Mutational analysis of a nanobody designed against NAD(P)H-hydrate epimerase

The starting design was a nanobody (VHH) set against loops and adjoining helices of the NAD(P)H-hydrate epimerase from Rhodobacterales. All structures were modelled and all binding effects predicted from them, not measured.

Target: MRSLERAAIASGRISGLDLMERAGTGVVEAIGEAWPDFRTPADVPRHAVVLCGPGNNGGDGFVVARLLRRRGWKVTLYLYGDPERLPPDARTNHDRWRRIGTLSALPAAPDFSTADLVVDALFGLGLTRPLTGFGPIFSALATAGRPVLAIDLPSGRDADALPDSVGWPSAPCSLAVTFHREKPLHARLRAEGIGVIVKPIGL

Starting design: QLQLVESGGGLVQAGGSMRLSCAASGFSSTYALGWHRQAPGKQRELVAKILRRFTLYDDSVKGRFTISRDNTKNTVYLQMNSLKVEDTAVYYCAAQVYEDGQWKNYWGQGTQVTVSS

The two are predicted to dock like this:
Amino acid sequence: MRSLERAAIASGRISGLDLMERAGTGVVEAIGEAWPDFRTPADVPRHAVVLCGPGNNGGDGFVVARLLRRRGWKVTLYLYGDPERLPPDARTNHDRWRRIGTLSALPAAPDFSTADLVVDALFGLGLTRPLTGFGPIFSALATAGRPVLAIDLPSGRDADALPDSVGWPSAPCSLAVTFHREKPLHARLRAEGIGVIVKPIGL
Amino acid sequence: QLQLVESGGGLVQAGGSMRLSCAASGFSSTYALGWHRQAPGKQRELVAKILRRFTLYDDSVKGRFTISRDNTKNTVYLQMNSLKVEDTAVYYCAAQVYEDGQWKNYWGQGTQVTVSS
């Protein structure tokens, strides 16, 4: 997956920024497909809490936040990590978000009590070791009992589903939205009763 | 001790309806309750899942099945309407719990649903 994206970008066929926009658009489409009630008008704006990580998965989260805001959602966005260290495409989408919304540092135990949906954009592909320090956040998500959509895969999971990754701390997940094709982990997620939607991004 | 006890299965004609119940006991908290099914020769698959007021359905059952929860009894229900022969399977109640930094799934014993043509 990452090598196909790099080859397409290197060839000039598409930009990384275009891919990120398509990914975020696909996530917003998947939200409406999985939870049709979110397409129905509500007396008050629906509330999304978006958790952005320090890499390109967080960049996808910034796109989702912007697109949901444009669709009338209330969006609370937290960033884990330093905004000055974001990769270029994630940085661009961080800046686009900042024109229309507020950025806050991810607290140790966020309040999810008013969320209609939580978007987990903390970590996607490339995790090679267990996350540390996210226990309180994952516990708060579990306690709130709100739907959690993971961009690509639940934060903390190994995309390759290697045996040594069994039992790594990970975010709760109702639905994972992945792009182009499933990764090895997604078969395991389906077996665990987690929804999986695959969205095209033009590769 | 943690238990999930299913009831309500049996034989039904195609086009008919059936309601499954699952009583969850011994759980201090659950993230989600739900139903999975396993047809002969196939792997277990999600049917429906409920988190407080939110539900998720497999595409094959949308519009025909309804999941609901009675929090006072910690019981989850699956109302199955417009049943098809393809819905024949063992239906398992499942509880998803976050414990000790990990996600754990607990399963019931299963209840057979057989849809005859």

Residues were numbered sequentially along each chain. In CDR1, Tyr31 lay against target Ala142, Gly145 and Pro172. In CDR2, Phe54 rested on target Phe38, Asp116 and Pro147, Leu56 touched target Ala34, and Lys49 hydrogen-bonded to the backbone of target Gly193. In CDR3, Tyr98 covered the target helix around Ala142, and Trp103 met the target loop around Pro172. This design was the first template, the running best on which mutations were made.

1. F54L was predicted to impair binding. With leucine replacing the ring that covered target Phe38, Asp116 and Pro147, the nanobody could not be placed reliably, suggesting that this patch needed a broad aromatic surface.

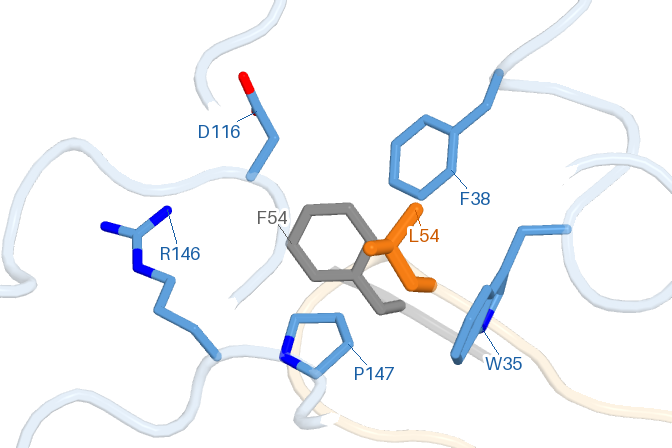
F54L is shown near target Phe38, Asp116 and Pro147, with the old side chain gray, the new one orange and target residues blue. In every panel, a dashed line is a polar contact in that particular model; the text goes by what most predictions agree on, which may be fewer bonds.

2. F54L with L56F was predicted to be severely damaging. The model again gave no dependable arrangement, so a ring in place of Leu56, beside target Ala34, apparently could not compensate for losing binder Phe54.

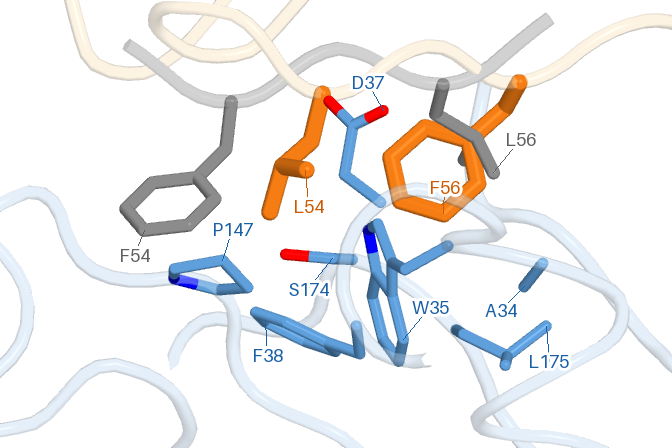
F54L and L56F are shown with target Ala34, Trp35, Phe38 and Pro147.

3. G101Y with W103I was predicted to bind far better and became the template. In CDR3, Gly101 had only grazed the target, whereas Tyr101 packed against target Gly135 and Pro169 and formed a main-chain hydrogen bond with Ser170. Ile103 still touched target Pro172 but lacked tryptophan's bonds to the Ser170 and Ala171 backbone. The added ring may have outweighed that loss, although neither mutation was tested alone.

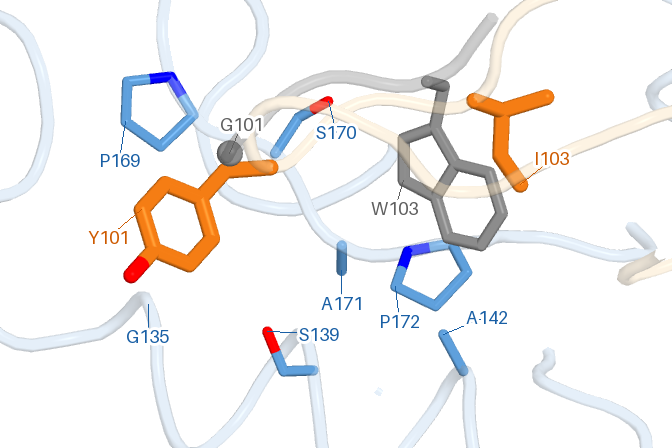
G101Y and W103I are shown with target Gly135, Pro169, Ser170 and Pro172.

4. For F54M with Y98H, the predicted effect was negative. Met54 reached target Trp35 and Phe38 as well as Pro147, but His98 lost tyrosine's contacts with target Phe138, Pro172 and the Ser170 backbone. Either mutation could have been responsible.

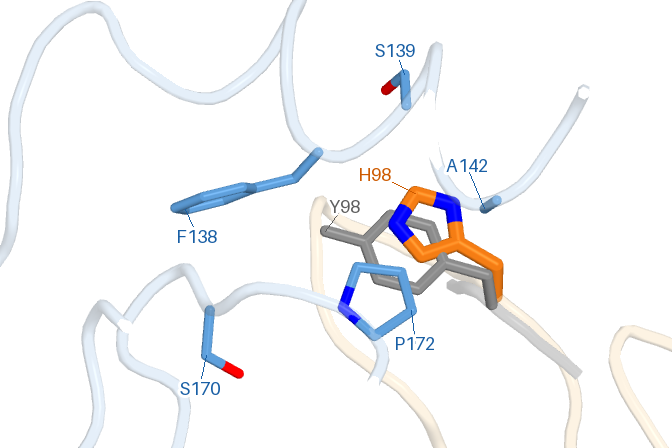
Y98H is shown with target Phe138, Ser170 and Pro172.

5. R52K was computed to be unfavorable. In CDR2, Arg52 had bonded to the backbone of target Ala144 and lain against Gly145, whereas lysine scarcely reached either. Positive charge alone therefore seemed insufficient.

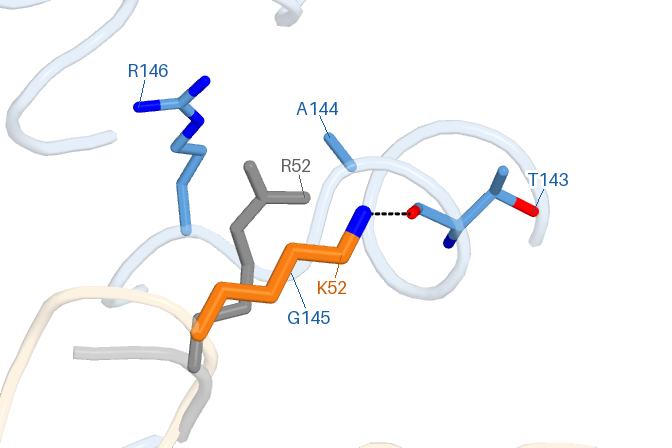
R52K is shown with target Ala144, Gly145 and Arg146.

6. K49D was predicted to bind far worse. Lysine's hydrogen bond to the backbone of target Gly193 disappeared, probably because aspartate is short and cannot donate to a carbonyl oxygen.

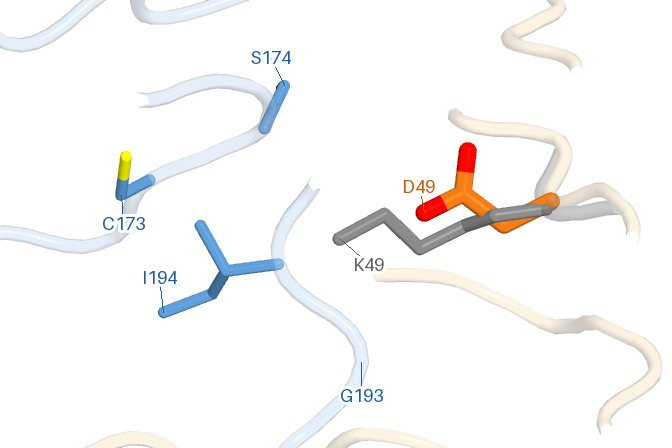
K49D is shown with target Ser174 and Gly193.

7. L56N was predicted to impair binding greatly. Leucine had rested on target Trp35 in this template, and the polar asparagine hardly touched it. Bonds from binder Thr55 to target Trp35 and binder Lys62 to target Glu33 also vanished, suggesting that nonpolar packing steadied this edge.

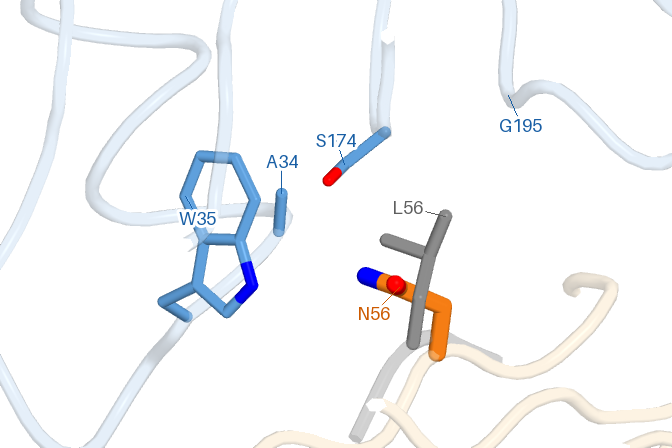
L56N is shown with target Ala34 and Trp35.

8. Y98L with Y101H had a strongly negative predicted effect. Tyr98 had bridged target Phe138 and Pro172, and Tyr101 target Gly135 and Pro169. Without these tyrosines the nanobody's position was uncertain, leaving the new contacts unknown.

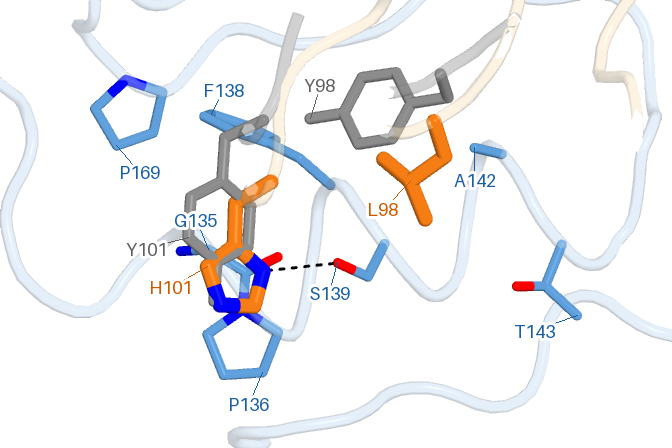
Y98L and Y101H are shown with target Gly135, Phe138, Ala142 and Pro169.

9. R52L was predicted to bind worse. Leucine retained contact with target Gly145 and removed a like charge near Arg146, but could not bond to Ala144. As with lysine, losing that backbone bond plausibly explained the cost.

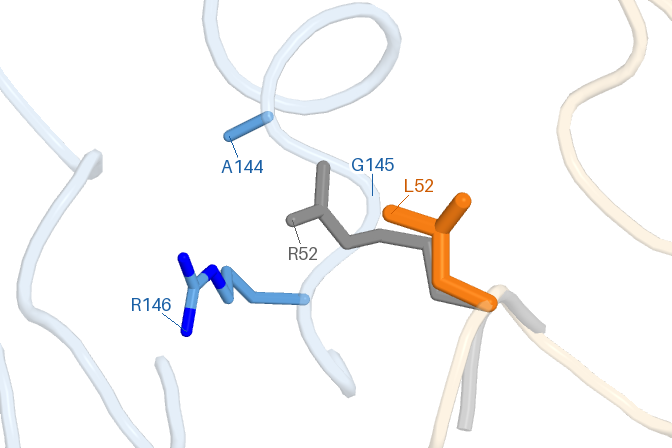
R52L is shown with target Ala144, Gly145 and Arg146.

10. Y31V with R52I was computed to be highly unfavorable. The small Val31 lost target Pro172 and only brushed Ala142, while Ile52 lacked the bond to target Ala144. Binder Leu51 also disengaged from target Gly145 and Arg146, so the cost may have been shared.

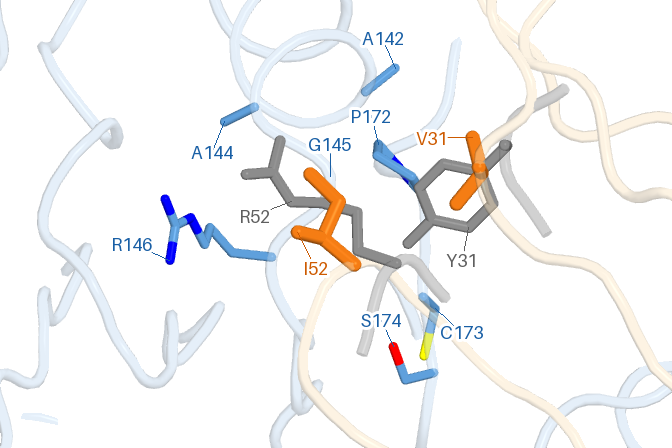
Y31V and R52I are shown with target Ala142, Ala144, Gly145 and Pro172.

11. Y31F was predicted to be tolerated, with essentially no change, and the template was retained. Phenylalanine preserved the packing against target Ala142 and Pro172 and added Cys173, indicating that the hydroxyl was dispensable here.

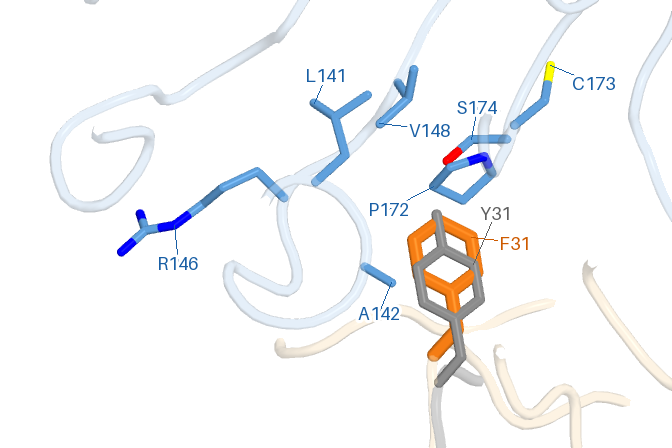
Y31F is shown with target Ala142, Pro172 and Cys173.

12. Y31I with L56I was predicted to be very damaging. The original residues had contacted target Ala142, Pro172 and Trp35. Beta-branched side chains may have fitted poorly, but no trustworthy complex emerged to explain the result.

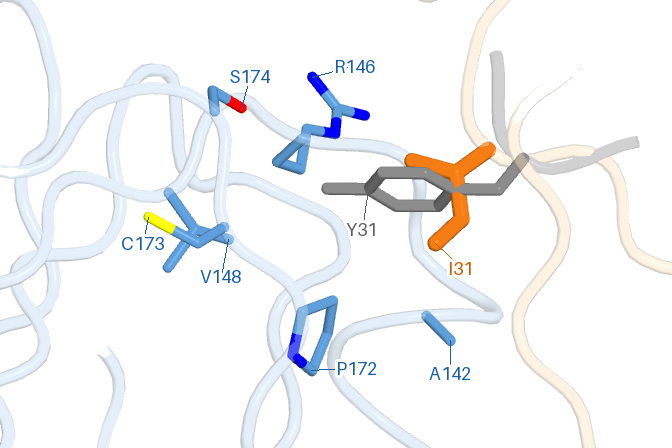
Y31I is shown with target Ala142 and Pro172.

13. K49L with Y98L was predicted to bind much worse. Leu49 touched target Ser174 but could not bond to Gly193. Leu98 kept target Ser139 and Ala142 while losing Phe138, Pro172 and the Ser170 bond. Nonpolar contact apparently could not replace what the longer hydrogen-bond donors provided.

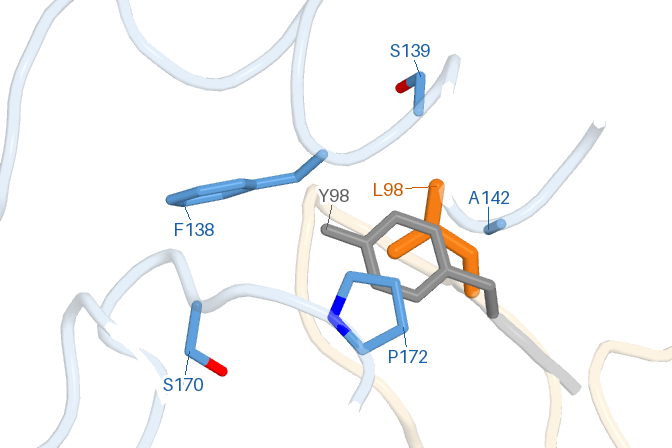
Y98L is shown with target Phe138, Ala142, Ser170 and Pro172.

14. The predicted effect of Q96S was negative. Gln96 in CDR3 had bonded to the backbone of target Glu192, whereas serine, presumably too short, made no persistent contact.

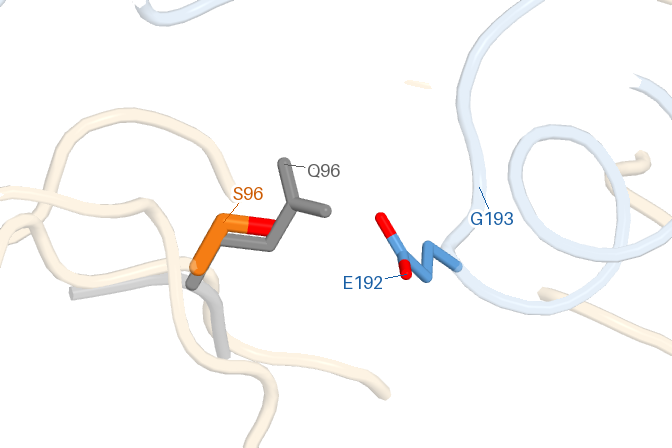
Q96S is shown with target Glu192 and Gly193.

15. I103M was predicted to improve binding and was carried forward. Both side chains lay against target Pro172, so the local contact did not explain the gain. Flexible methionine may have let other residues settle: binder Tyr31 bonded to the target Arg146 backbone, binder Leu51 reached target Pro147, and binder Tyr101 reached target Pro136.

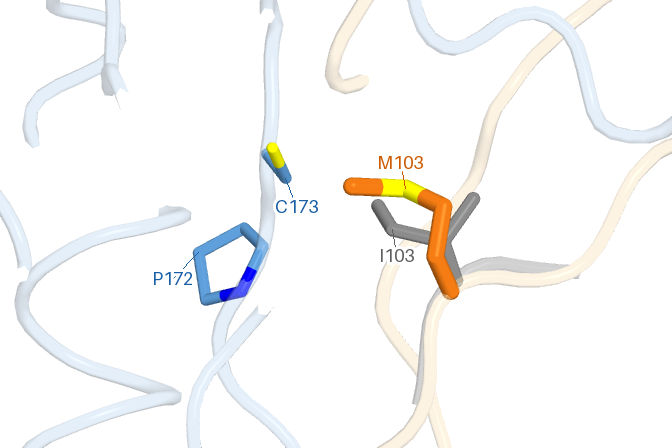
I103M is shown with target Pro172 and Cys173.

16. F54Y with L56M was computed to be favorable and gave the new template. Tyr54 preserved the aromatic contact with target Phe38 and Pro147, while Met56 exchanged target Ala34 for Trp35, Ser174 and Leu175. This wider packing may have offset the lost bond between binder Thr55 and target Trp35, but the mutations were not separated.

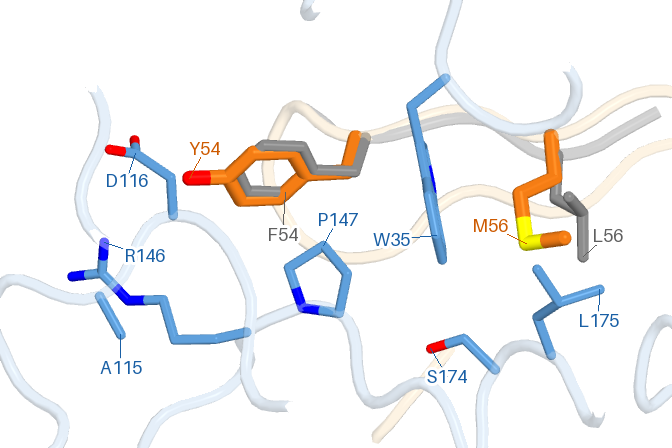
F54Y and L56M are shown with target Trp35, Asp116, Pro147 and Leu175.

17. T30N with Y31K was predicted to be advantageous and became the template. Unlike threonine, Asn30 bonded to the backbone of target Thr143, while Lys31 kept none of tyrosine's contacts. Binder Arg52 gained bonds to the target Ala144 and Gly145 backbone, and binder Arg53 left the vicinity of target Arg146 and formed a salt bridge with target Asp37. These polar gains may have repaid the loss of the ring, though neither mutation could be credited alone.

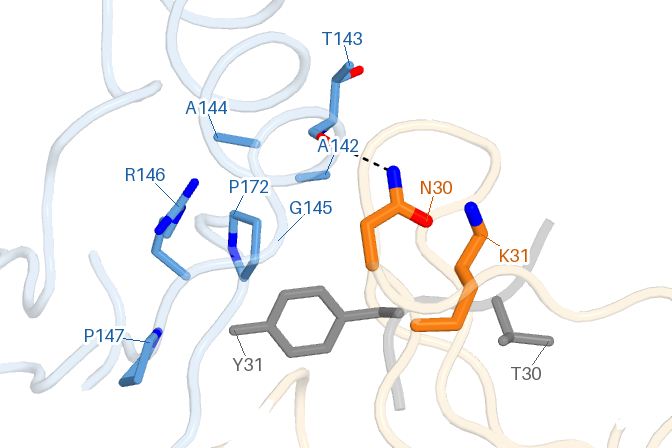
T30N and Y31K are shown with target Ala142, Thr143, Arg146 and Pro172.

Design 17 was the best overall, carrying T30N, Y31K, F54Y, L56M, G101Y and W103M. It was predicted to bind far better than the start, and its interface was modelled with confidence.

Final design: QLQLVESGGGLVQAGGSMRLSCAASGFSSNKALGWHRQAPGKQRELVAKILRRYTMYDDSVKGRFTISRDNTKNTVYLQMNSLKVEDTAVYYCAAQVYEDYQMKNYWGQGTQVTVSS

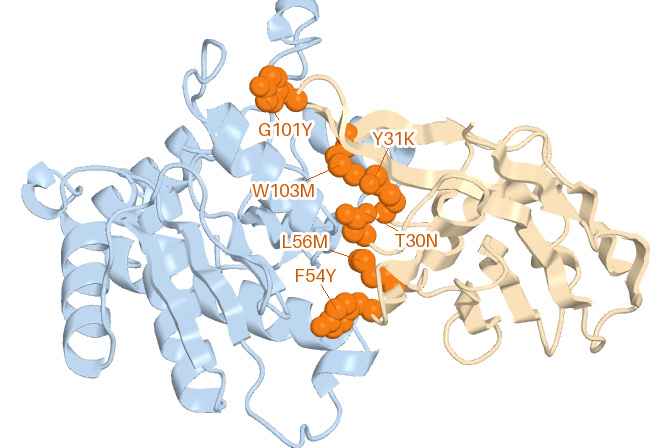
The final complex is shown with the target pale blue, the binder pale orange and side chains that differ from the start as orange spheres.

Overall, the predictions favored a binder that combined hydrogen bonds to the target's backbone with packing on its nonpolar patches. Long donors suited the first role: binder Lys49 for target Gly193, binder Arg52 for target Ala144, and binder Gln96 for target Glu192. Aromatic rings suited binder position 54, over target Phe38 and Pro147, and positions 98 and 101, between the target's Phe138 helix and Pro169 to Pro172 loop. Flexible, nonpolar methionine was favored at binder position 103 and, together with Tyr54, at 56. Binder position 31 accepted tyrosine or phenylalanine, or lysine alongside Asn30, whereas paired mutations placing valine or isoleucine there fared poorly. The predictions argued against shortening or removing the long donors, putting a small polar residue at 56, and replacing the large rings at 54 and 98 with smaller or aliphatic side chains.